Engineer: The target is an anti-sigma factor antagonist from unclassified Syntrophobacteraceae, with this sequence: MKINELKNDNVVILELEGRLDSSSLSDIESRLPGLIASGEQNILLDFSRLDYINSAGLRVLILAGKQLRKTGGRIVLCSMQEYIKEVFDISGFSNFFKILGSQSEALEAFR

The starting minibinder is: SLEEAEKFLRRFNIDLLSKFANKAIKIFEEADDDDDDDEAEKKLLELEKKAEEGEKLAEEYLKAAGSGSSSSKKSMKKLLKKMEKIMKKLQ

Folding the sequences together gives this model.
Amino acid sequence: MKINELKNDNVVILELEGRLDSSSLSDIESRLPGLIASGEQNILLDFSRLDYINSAGLRVLILAGKQLRKTGGRIVLCSMQEYIKEVFDISGFSNFFKILGSQSEALEAFR
Amino acid sequence: SLEEAEKFLRRFNIDLLSKFANKAIKIFEEADDDDDDDEAEKKLLELEKKAEEGEKLAEEYLKAAGSGSSSSKKSMKKLLKKMEKIMKKLQ
Repeated sequence: MKINELKNDNVVILELEGRLDSSSLSDIESRLPGLIASGEQNILLDFSRLDYINSAGLRVLILAGKQLRKTGGRIVLCSMQEYIKEVFDISGFSNFFKILGSQSEALEAFR
Repeated sequence: SLEEAEKFLRRFNIDLLSKFANKAIKIFEEADDDDDDDEAEKKLLELEKKAEEGEKLAEEYLKAAGSGSSSSKKSMKKLLKKMEKIMKKLQ
């Protein structure tokens, strides 16, 4: 899995590419908690090139969301392909994370 | 058929991950009452292991469907029973 890290004003953008599963988890599993611990409060995850997620990937997102809530920060997800979006809708993740259709819509959510 | 197996497994995987995610959220909502983040994380990892068993069974089911042999049909029936048991454990 590849991660492209950008910053737009006070929002850190992580663009995910490939698969987020047990064999590809190491970068996001260290980077995402590290950004939160360093004081980043506004994190945007872009799923446009993410084809697959499994239970290990979902765990990483849940733990990051909980960590951010303790500091008053926000995590927003965007651009999900239909398979992943359906998982999030059925599980109730849509009520737990804000999920938007595009990166530009998601950036507006931080204003 | 292989196509039918793929459609079934897409539905199975969506349901499996959705049940995992729903339970995982509840584990941490209960822990937010300040008592035991470490214990909640242990419960989450245990839940993740169960979900991973289901994911591996689904991969085995797809491989068996792709082979098309008569012995594969028996293996697929055994895999379906195991997959059903995993789904019940995640409820």

Analyst: All structures and binding effects here are computed rather than measured, so they may be mistaken.

Engineer: Does a binder with valine in place of Arg10, tyrosine in place of Ile25 and leucine in place of Asp37 bind more tightly than the starting design?

Analyst: No, less tightly by prediction, so the start remains our baseline. Val10 and Leu37 cannot make the old salt bridges to the target's Glu86, Lys66 and Lys70. On its first helix, the binder also loses contact with the target's Phe93, as Tyr25 reaches only Phe96. Any of these could contribute.

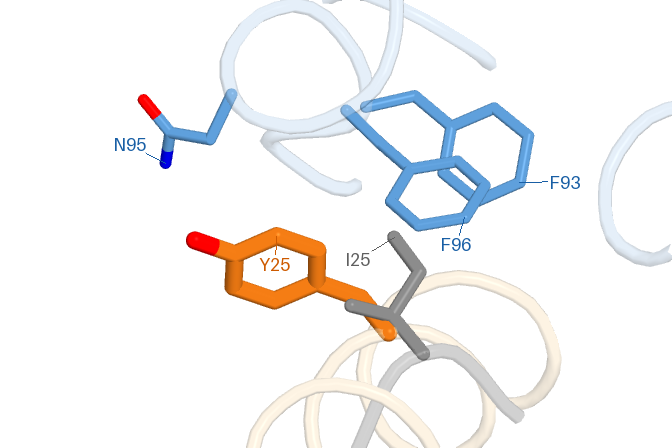
Tyrosine in place of Ile25 near the target's Phe93 and Phe96, with the old side chain gray, the new one orange and target residues blue. Only one of the repeated predictions is pictured each time, with dashes for its possible hydrogen bonds; the discussion ignores those that don't recur across predictions.

Engineer: Should alanine in place of Ser18, leucine in place of Ile25 and methionine in place of Phe28 bind worse than the baseline?

Analyst: No, it should bind better, and this candidate becomes the baseline. Ala18 gives up a hydrogen bond but stays against the target's Ile90 and Ser91. Leu25 adds the target's Ile62 to Phe93 and Phe96, while Met28 keeps the ring's contacts and gains a backbone hydrogen bond to Lys66. A closer hydrophobic fit is plausible, though the credit is shared.

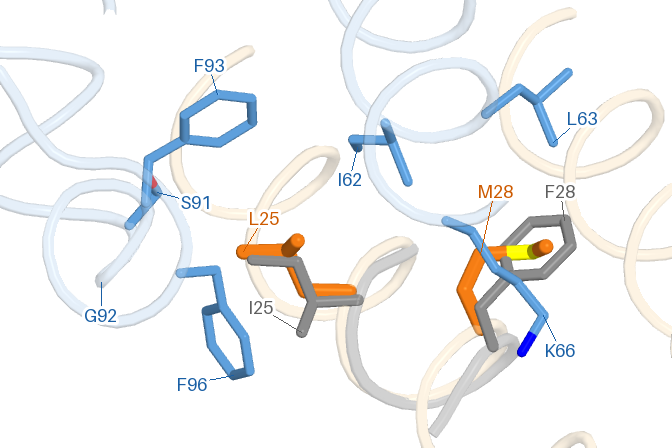
Leucine in place of Ile25 and methionine in place of Phe28, with the target's Ile62, Lys66, Phe93 and Phe96.

Engineer: Should I worry about glutamate in place of Ala21, tryptophan in place of Met28 and methionine in place of Ala31?

Analyst: Yes, binding is predicted to worsen sharply. Glu21 hydrogen-bonds to the target's Ser91 but puts a charge among Leu58, Phe88 and Phe93, which is probably costly. Trp28 leaves the target's Leu63 for Arg69, Phe96 and Phe97, and binder positions 28 and 31 both lose backbone hydrogen bonds to Lys66.

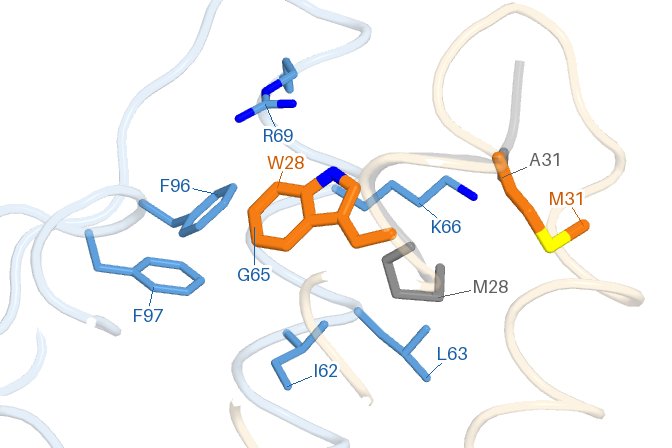
Tryptophan in place of Met28 and methionine in place of Ala31, with the target's Lys66, Arg69 and Phe96.

Engineer: With methionine in place of Glu29, glutamate in place of Asp37 and valine in place of Glu41, does the binder lose affinity?

Analyst: No, it gains predicted affinity, and we carry all three mutations forward. Met29 trades a salt bridge with the target's Arg69 for packing against it, still touching Phe96. On the second helix, Glu37 keeps the bridge to the target's Lys70 but only rests against Lys66, and Val41 largely withdraws from Leu63. These contacts don't readily explain the gain.

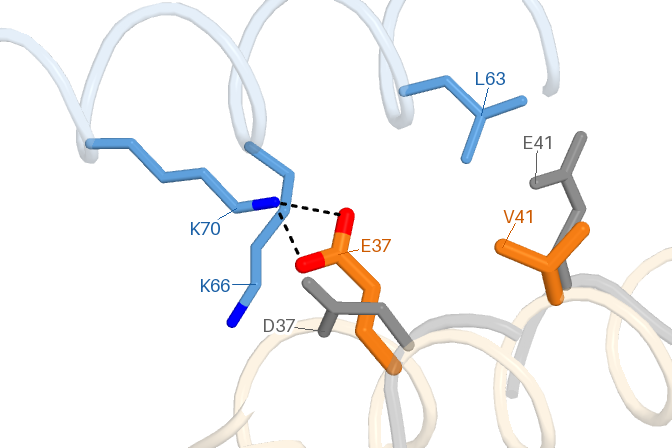
Glutamate in place of Asp37 and valine in place of Glu41, with the target's Leu63, Lys66 and Lys70.

Engineer: Is binding enhanced by glutamine in place of Leu17, proline in place of Glu48 and asparagine in place of Glu55?

Analyst: No, it is greatly diminished in the prediction. Polar Gln17 loses leucine's contact with the target's Leu58. Pro48 removes the salt bridge to the target's Arg59 and may distort the second helix, while Asn55 drops the hydrogen bonds to the target's Asn54 and Ser55.

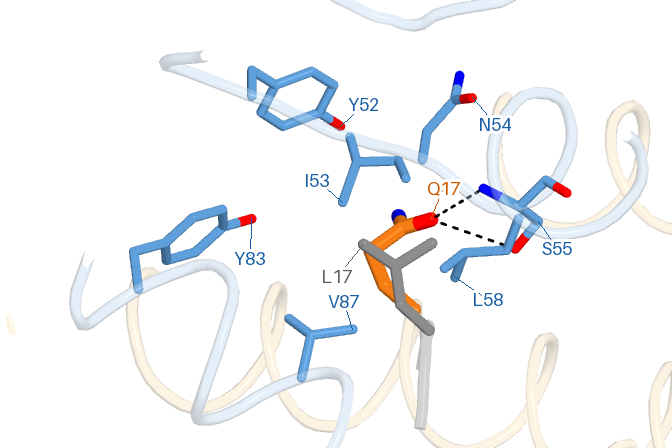
Glutamine in place of Leu17, with the target's Asn54, Ser55, Leu58 and Val87.

Engineer: Does tyrosine in place of Asn22, with valine in place of Ala24 and tyrosine in place of Leu44, give tighter binding?

Analyst: No, the modelled binding is weaker. Tyr22 loses asparagine's hydrogen bond to the backbone of the target's Ser91. Val24 makes fuller contact with the target's Ile62, and Tyr44 still meets Arg59 and Leu63, but neighboring binder contacts fall away, perhaps through crowding.

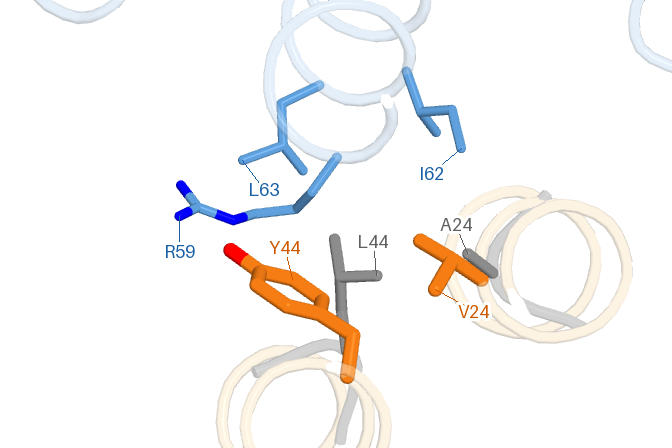
Tyrosine in place of Leu44 and valine in place of Ala24, with the target's Arg59, Ile62 and Leu63.

Engineer: Should leucine in place of Glu6, leucine in place of Asn13 and alanine in place of Met87 bind worse?

Analyst: No, it should bind about the same, so the baseline stays. Binder positions 6 and 87 have no lasting target contact before or after, and Leu13 only grazes the target's Tyr83, as asparagine does.

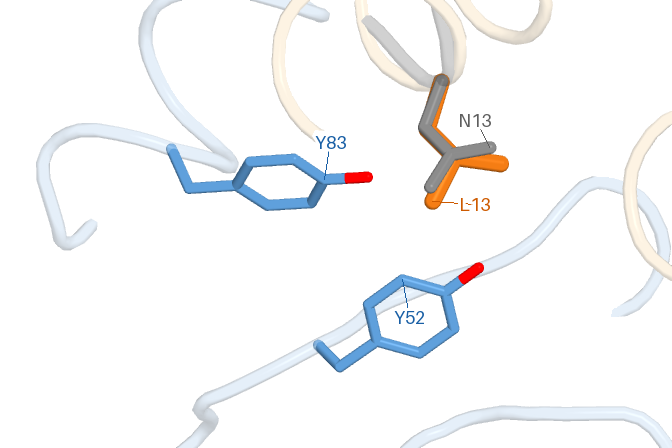
Leucine in place of Asn13, with the target's Tyr52 and Tyr83.

Engineer: Could leucine in place of Asn22, valine in place of Ala24 and glutamine in place of Glu48 harm binding?

Analyst: Yes, binding is predicted to worsen. Leu22 cannot hydrogen-bond to the backbone of the target's Ser91, and Gln48 reduces the salt bridge with Arg59 to a neutral hydrogen bond. Val24 again meets the target's Ile62, but it appears in both candidates that lose Asn22, so their effects cannot be separated.

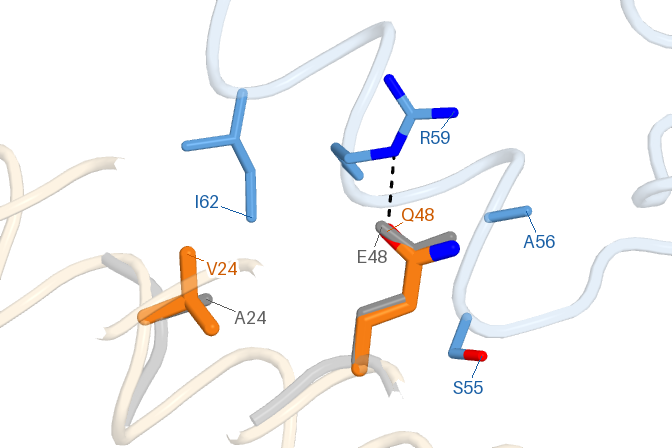
Glutamine in place of Glu48 and valine in place of Ala24, with the target's Arg59 and Ile62.

Engineer: Is affinity lost with glutamate in place of Arg10, glutamate in place of Asn13 and glycine in place of Ala21?

Analyst: No, predicted affinity is preserved, and the baseline stands. Glu10 abandons the target's Tyr83 and Glu86, Glu13 stays peripheral, and Gly21 loosens contact with Phe93. The binder's Arg10 salt bridge therefore looks dispensable, and position 21 seems to tolerate shrinking.

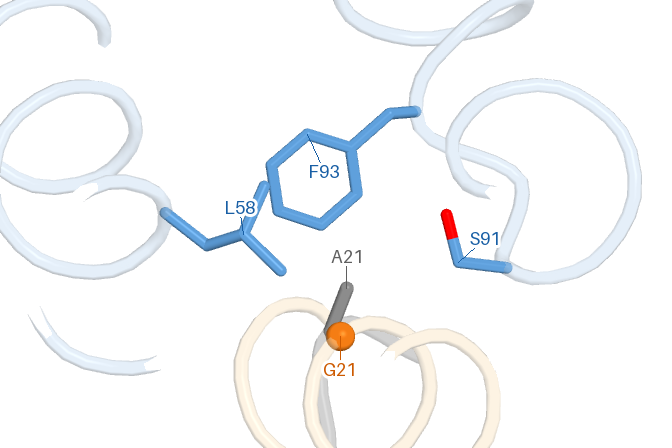
Glycine in place of Ala21, with the target's Leu58, Ser91 and Phe93.

Engineer: Is binding enhanced by leucine in place of Arg10, glycine in place of Ala31 and asparagine in place of Asp34?

Analyst: No, the computed binding is essentially unaltered. Leu10 keeps the target's Tyr83 without the bridge to Glu86. Gly31, in the loop, and Asn34 let go of the target's Lys66 and Lys70, while the binder's Met29 picks up contacts nearby and may compensate.

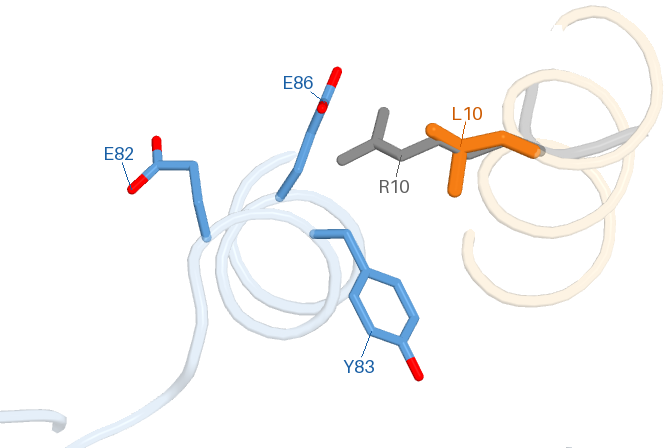
Leucine in place of Arg10, with the target's Tyr83 and Glu86.

Engineer: Does the candidate with methionine in place of Phe20, tyrosine in place of Met28 and glutamine in place of Ala51 bind more tightly?

Analyst: No, it is expected to bind far less tightly. Met20 loses the ring's packing against the target's Ser55 and Leu58. Tyr28 gives up the target's Leu63 and the backbone hydrogen bond to Lys66. A new hydrogen bond from Gln51 to the target's Ser55 apparently cannot offset this.

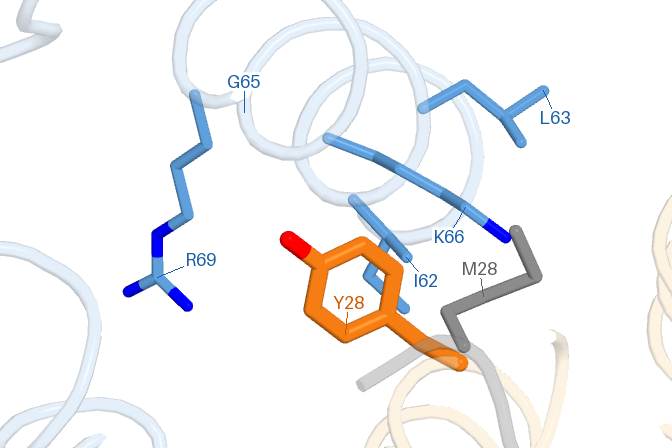
Tyrosine in place of Met28, with the target's Ile62, Leu63 and Lys66.

Engineer: Should aspartate in place of Asn13, methionine in place of Leu17 and histidine in place of Leu44 bind worse?

Analyst: Yes, it should be worse than the baseline, although Asp13 gains hydrogen bonds to the target's Tyr52 and Tyr83 and Met17 keeps leucine's partners. The more polar His44 swaps the target's Leu63 for Ile62, and the binder's Leu45 and Glu52 lose contacts, so the cost may lie along the second helix.

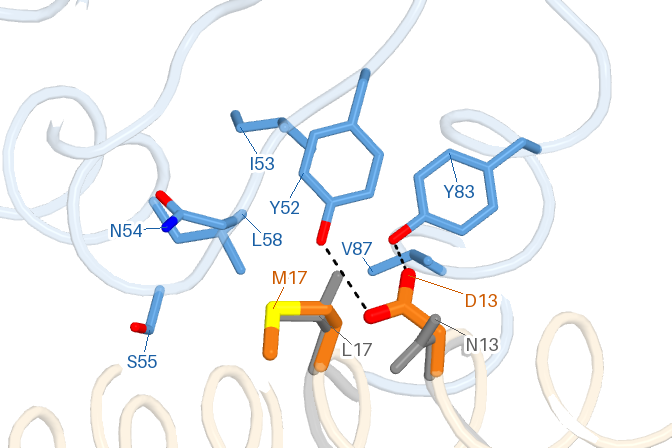
Methionine in place of Leu17 and aspartate in place of Asn13, with the target's Tyr52, Leu58 and Tyr83.

Engineer: Should I be concerned about isoleucine in place of Leu25, tyrosine in place of Met28 and glutamate in place of Met29?

Analyst: Yes, predicted binding falls steeply. Ile25 loses the target's Ile62, and Glu29 only brushes Phe96. Tyr28 makes hydrogen bonds to the target's Lys66 and Arg69 but leaves Leu63. Every candidate with tyrosine or tryptophan here fares much worse, suggesting that flexible methionine fits better, though none isolates the mutation.

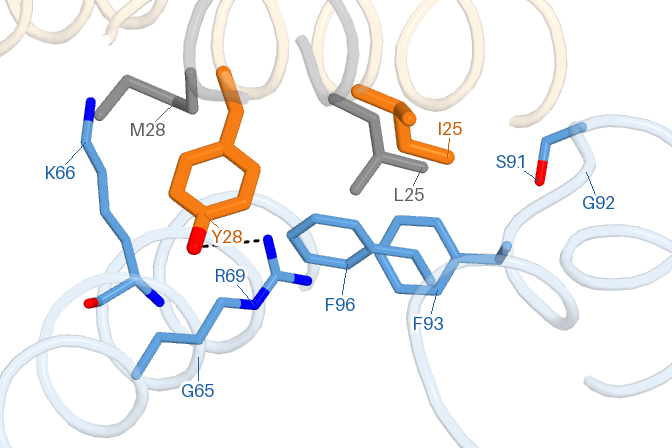
Tyrosine in place of Met28 and isoleucine in place of Leu25, with the target's Lys66, Arg69, Phe93 and Phe96.

Engineer: Does the binder lose affinity with glutamine in place of Glu48, glycine in place of Ala51 and histidine in place of Glu52?

Analyst: Yes, the prediction has it losing affinity. Gln48 still lies against the target's Arg59 without the salt bridge, and His52 loses the hydrogen bond to Ser22. Gly51 may also weaken the helix. Each candidate that removes the binder's Glu48 does worse, which suggests its charge matters.

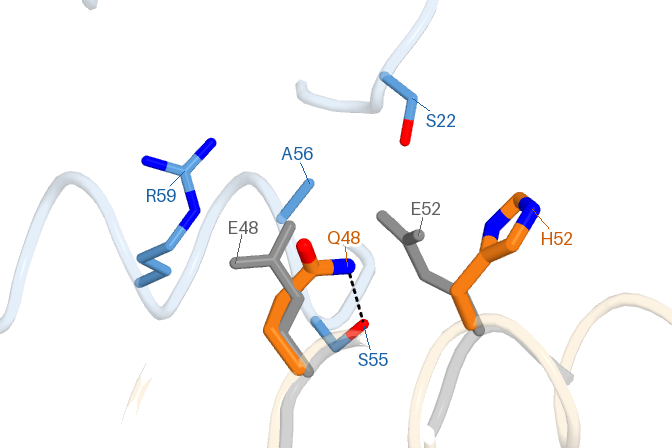
Glutamine in place of Glu48 and histidine in place of Glu52, with the target's Ser22 and Arg59.

Engineer: Is binding enhanced by methionine in place of Ile14, isoleucine in place of Met29 and arginine in place of Leu45?

Analyst: No, it is predicted to diminish. Met14 keeps the target's Tyr83, Glu86 and Val87, but Ile29 no longer reaches Arg69. Arg45 forms a salt bridge with the target's own Glu29, yet brings positive charge close to Arg59, which may repel it.

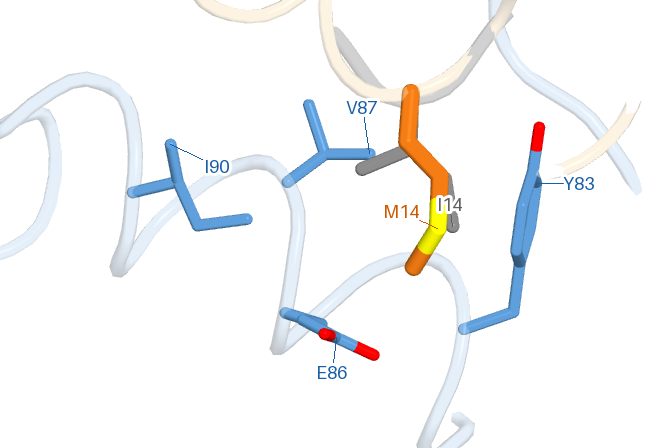
Methionine in place of Ile14, with the target's Tyr83, Glu86 and Val87.

Engineer: Do tryptophan in place of Ile14, isoleucine in place of Met29 and tryptophan in place of Ala31 tighten binding?

Analyst: No, they loosen it in the prediction. Trp14 shifts from the target's Tyr83 toward Ile90, and both binder salt bridges to Glu86 disappear, perhaps because of its bulk. Ile29 makes no lasting contact, while Trp31 adds packing against the target's Lys66.

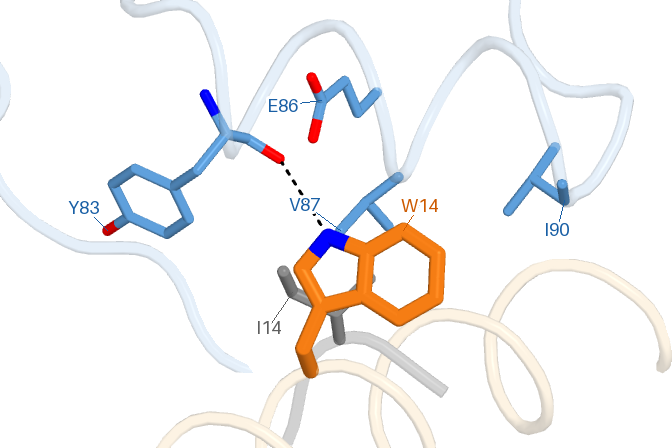
Tryptophan in place of Ile14, with the target's Tyr83, Glu86, Val87 and Ile90.

Engineer: Should leucine in place of Asn13, glutamate in place of Met29 and serine in place of Glu52 bind worse?

Analyst: No, it should roughly match the baseline, which we keep. Leu13 stays marginal, and Ser52 loses the hydrogen bond to the target's Ser22. The binder's Glu29 restores the salt bridge to the target's Arg69 and touches Phe96, so methionine may not be essential to the earlier gain.

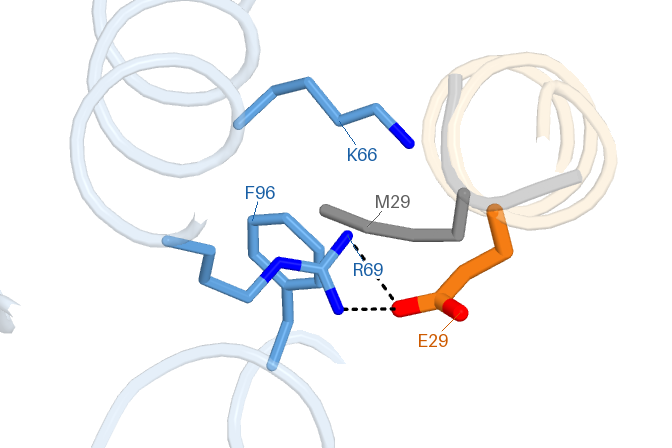
Glutamate in place of Met29, with the target's Arg69 and Phe96.

Engineer: Are serine in place of Phe20, glutamine in place of Met29 and tyrosine in place of Leu45 cause for worry?

Analyst: Yes, binding is predicted to worsen. Ser20 is probably too small to cover the target's Ser55 and Leu58 as phenylalanine does, and Gln29 loses Arg69 and Phe96. Tyr45 adds a hydrogen bond to the target's Arg59, apparently not enough.

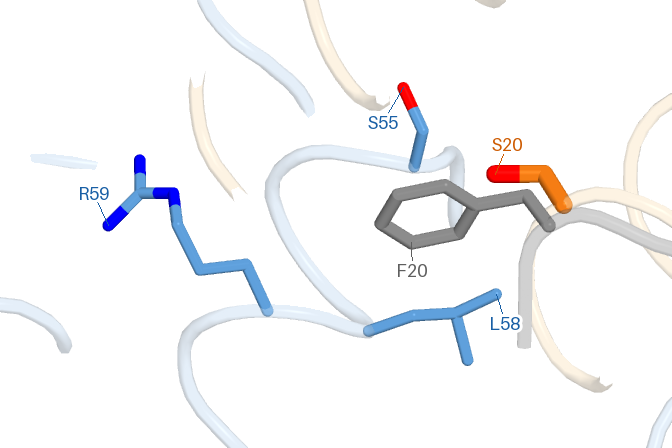
Serine in place of Phe20, with the target's Ser55 and Leu58.

Engineer: Is affinity lost with serine in place of Ile14, glutamate in place of Leu25 and tyrosine in place of Glu55?

Analyst: Yes, a great deal of predicted affinity is lost. Ser14 scarcely reaches the target's Tyr83 and Val87. Glu25 loses the target's Ile62 and sets a charge against Phe93 and Phe96, a likely mismatch. Tyr55 forfeits the hydrogen bonds to the target's Asn54 and Ser55.

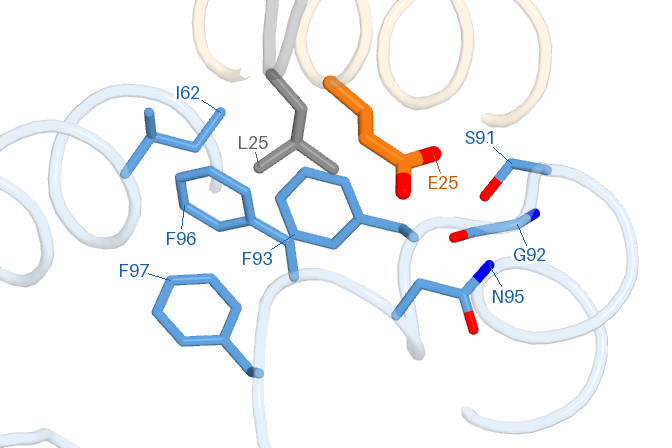
Glutamate in place of Leu25, with the target's Ile62, Phe93 and Phe96.

Engineer: Which design is best overall?

Analyst: The baseline carrying Ala18, Leu25, Met28, Met29, Glu37 and Val41, which is predicted, with a confident interface, to bind better than the start: SLEEAEKFLRRFNIDLLAKFANKALKIMMEADDDDDEDEAVKKLLELEKKAEEGEKLAEEYLKAAGSGSSSSKKSMKKLLKKMEKIMKKLQ

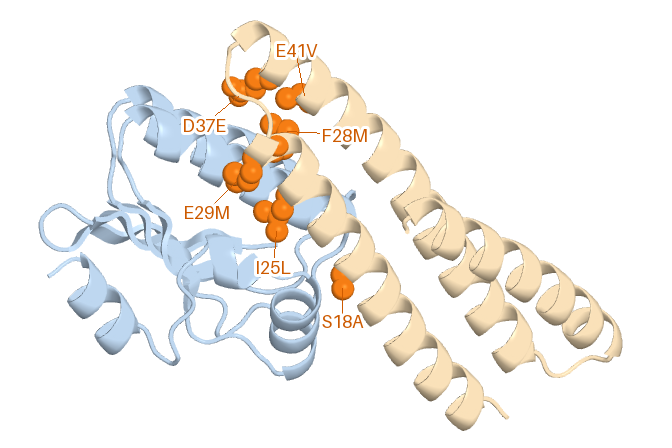
The final complex, with the target pale blue, the binder pale orange and side chains that differ from the start as orange spheres.

Engineer: What does this target want from a binder?

Analyst: The predictions favor a hydrophobic face on the binder's first helix, though grouped mutations make each assignment an inference. Ile14 and Leu17 cover the target's Val87, with Leu17 and Phe20 against Leu58. Binder positions 18 and 21 suit small residues, while Leu25 and Met28 fit the target's patch of Ile62, Leu63, Phe93 and Phe96. Binder position 29 accepts methionine or glutamate when it reaches the target's Arg69.

Around that face, they favor polar partners on the binder: Asn22 for the target's Ser91 backbone, Glu37 for Lys70, Glu48 for Arg59, and Glu55 for Asn54 and Ser55. Leucines at binder positions 44 and 45 lie along the target's Arg59, while positions 6, 10, 13 and 87 look tolerant.

They disfavor charge at binder positions 21 and 25, tyrosine or tryptophan at 28, serine at 14 or 20, proline in the second helix, and positive charge beside the target's Arg59.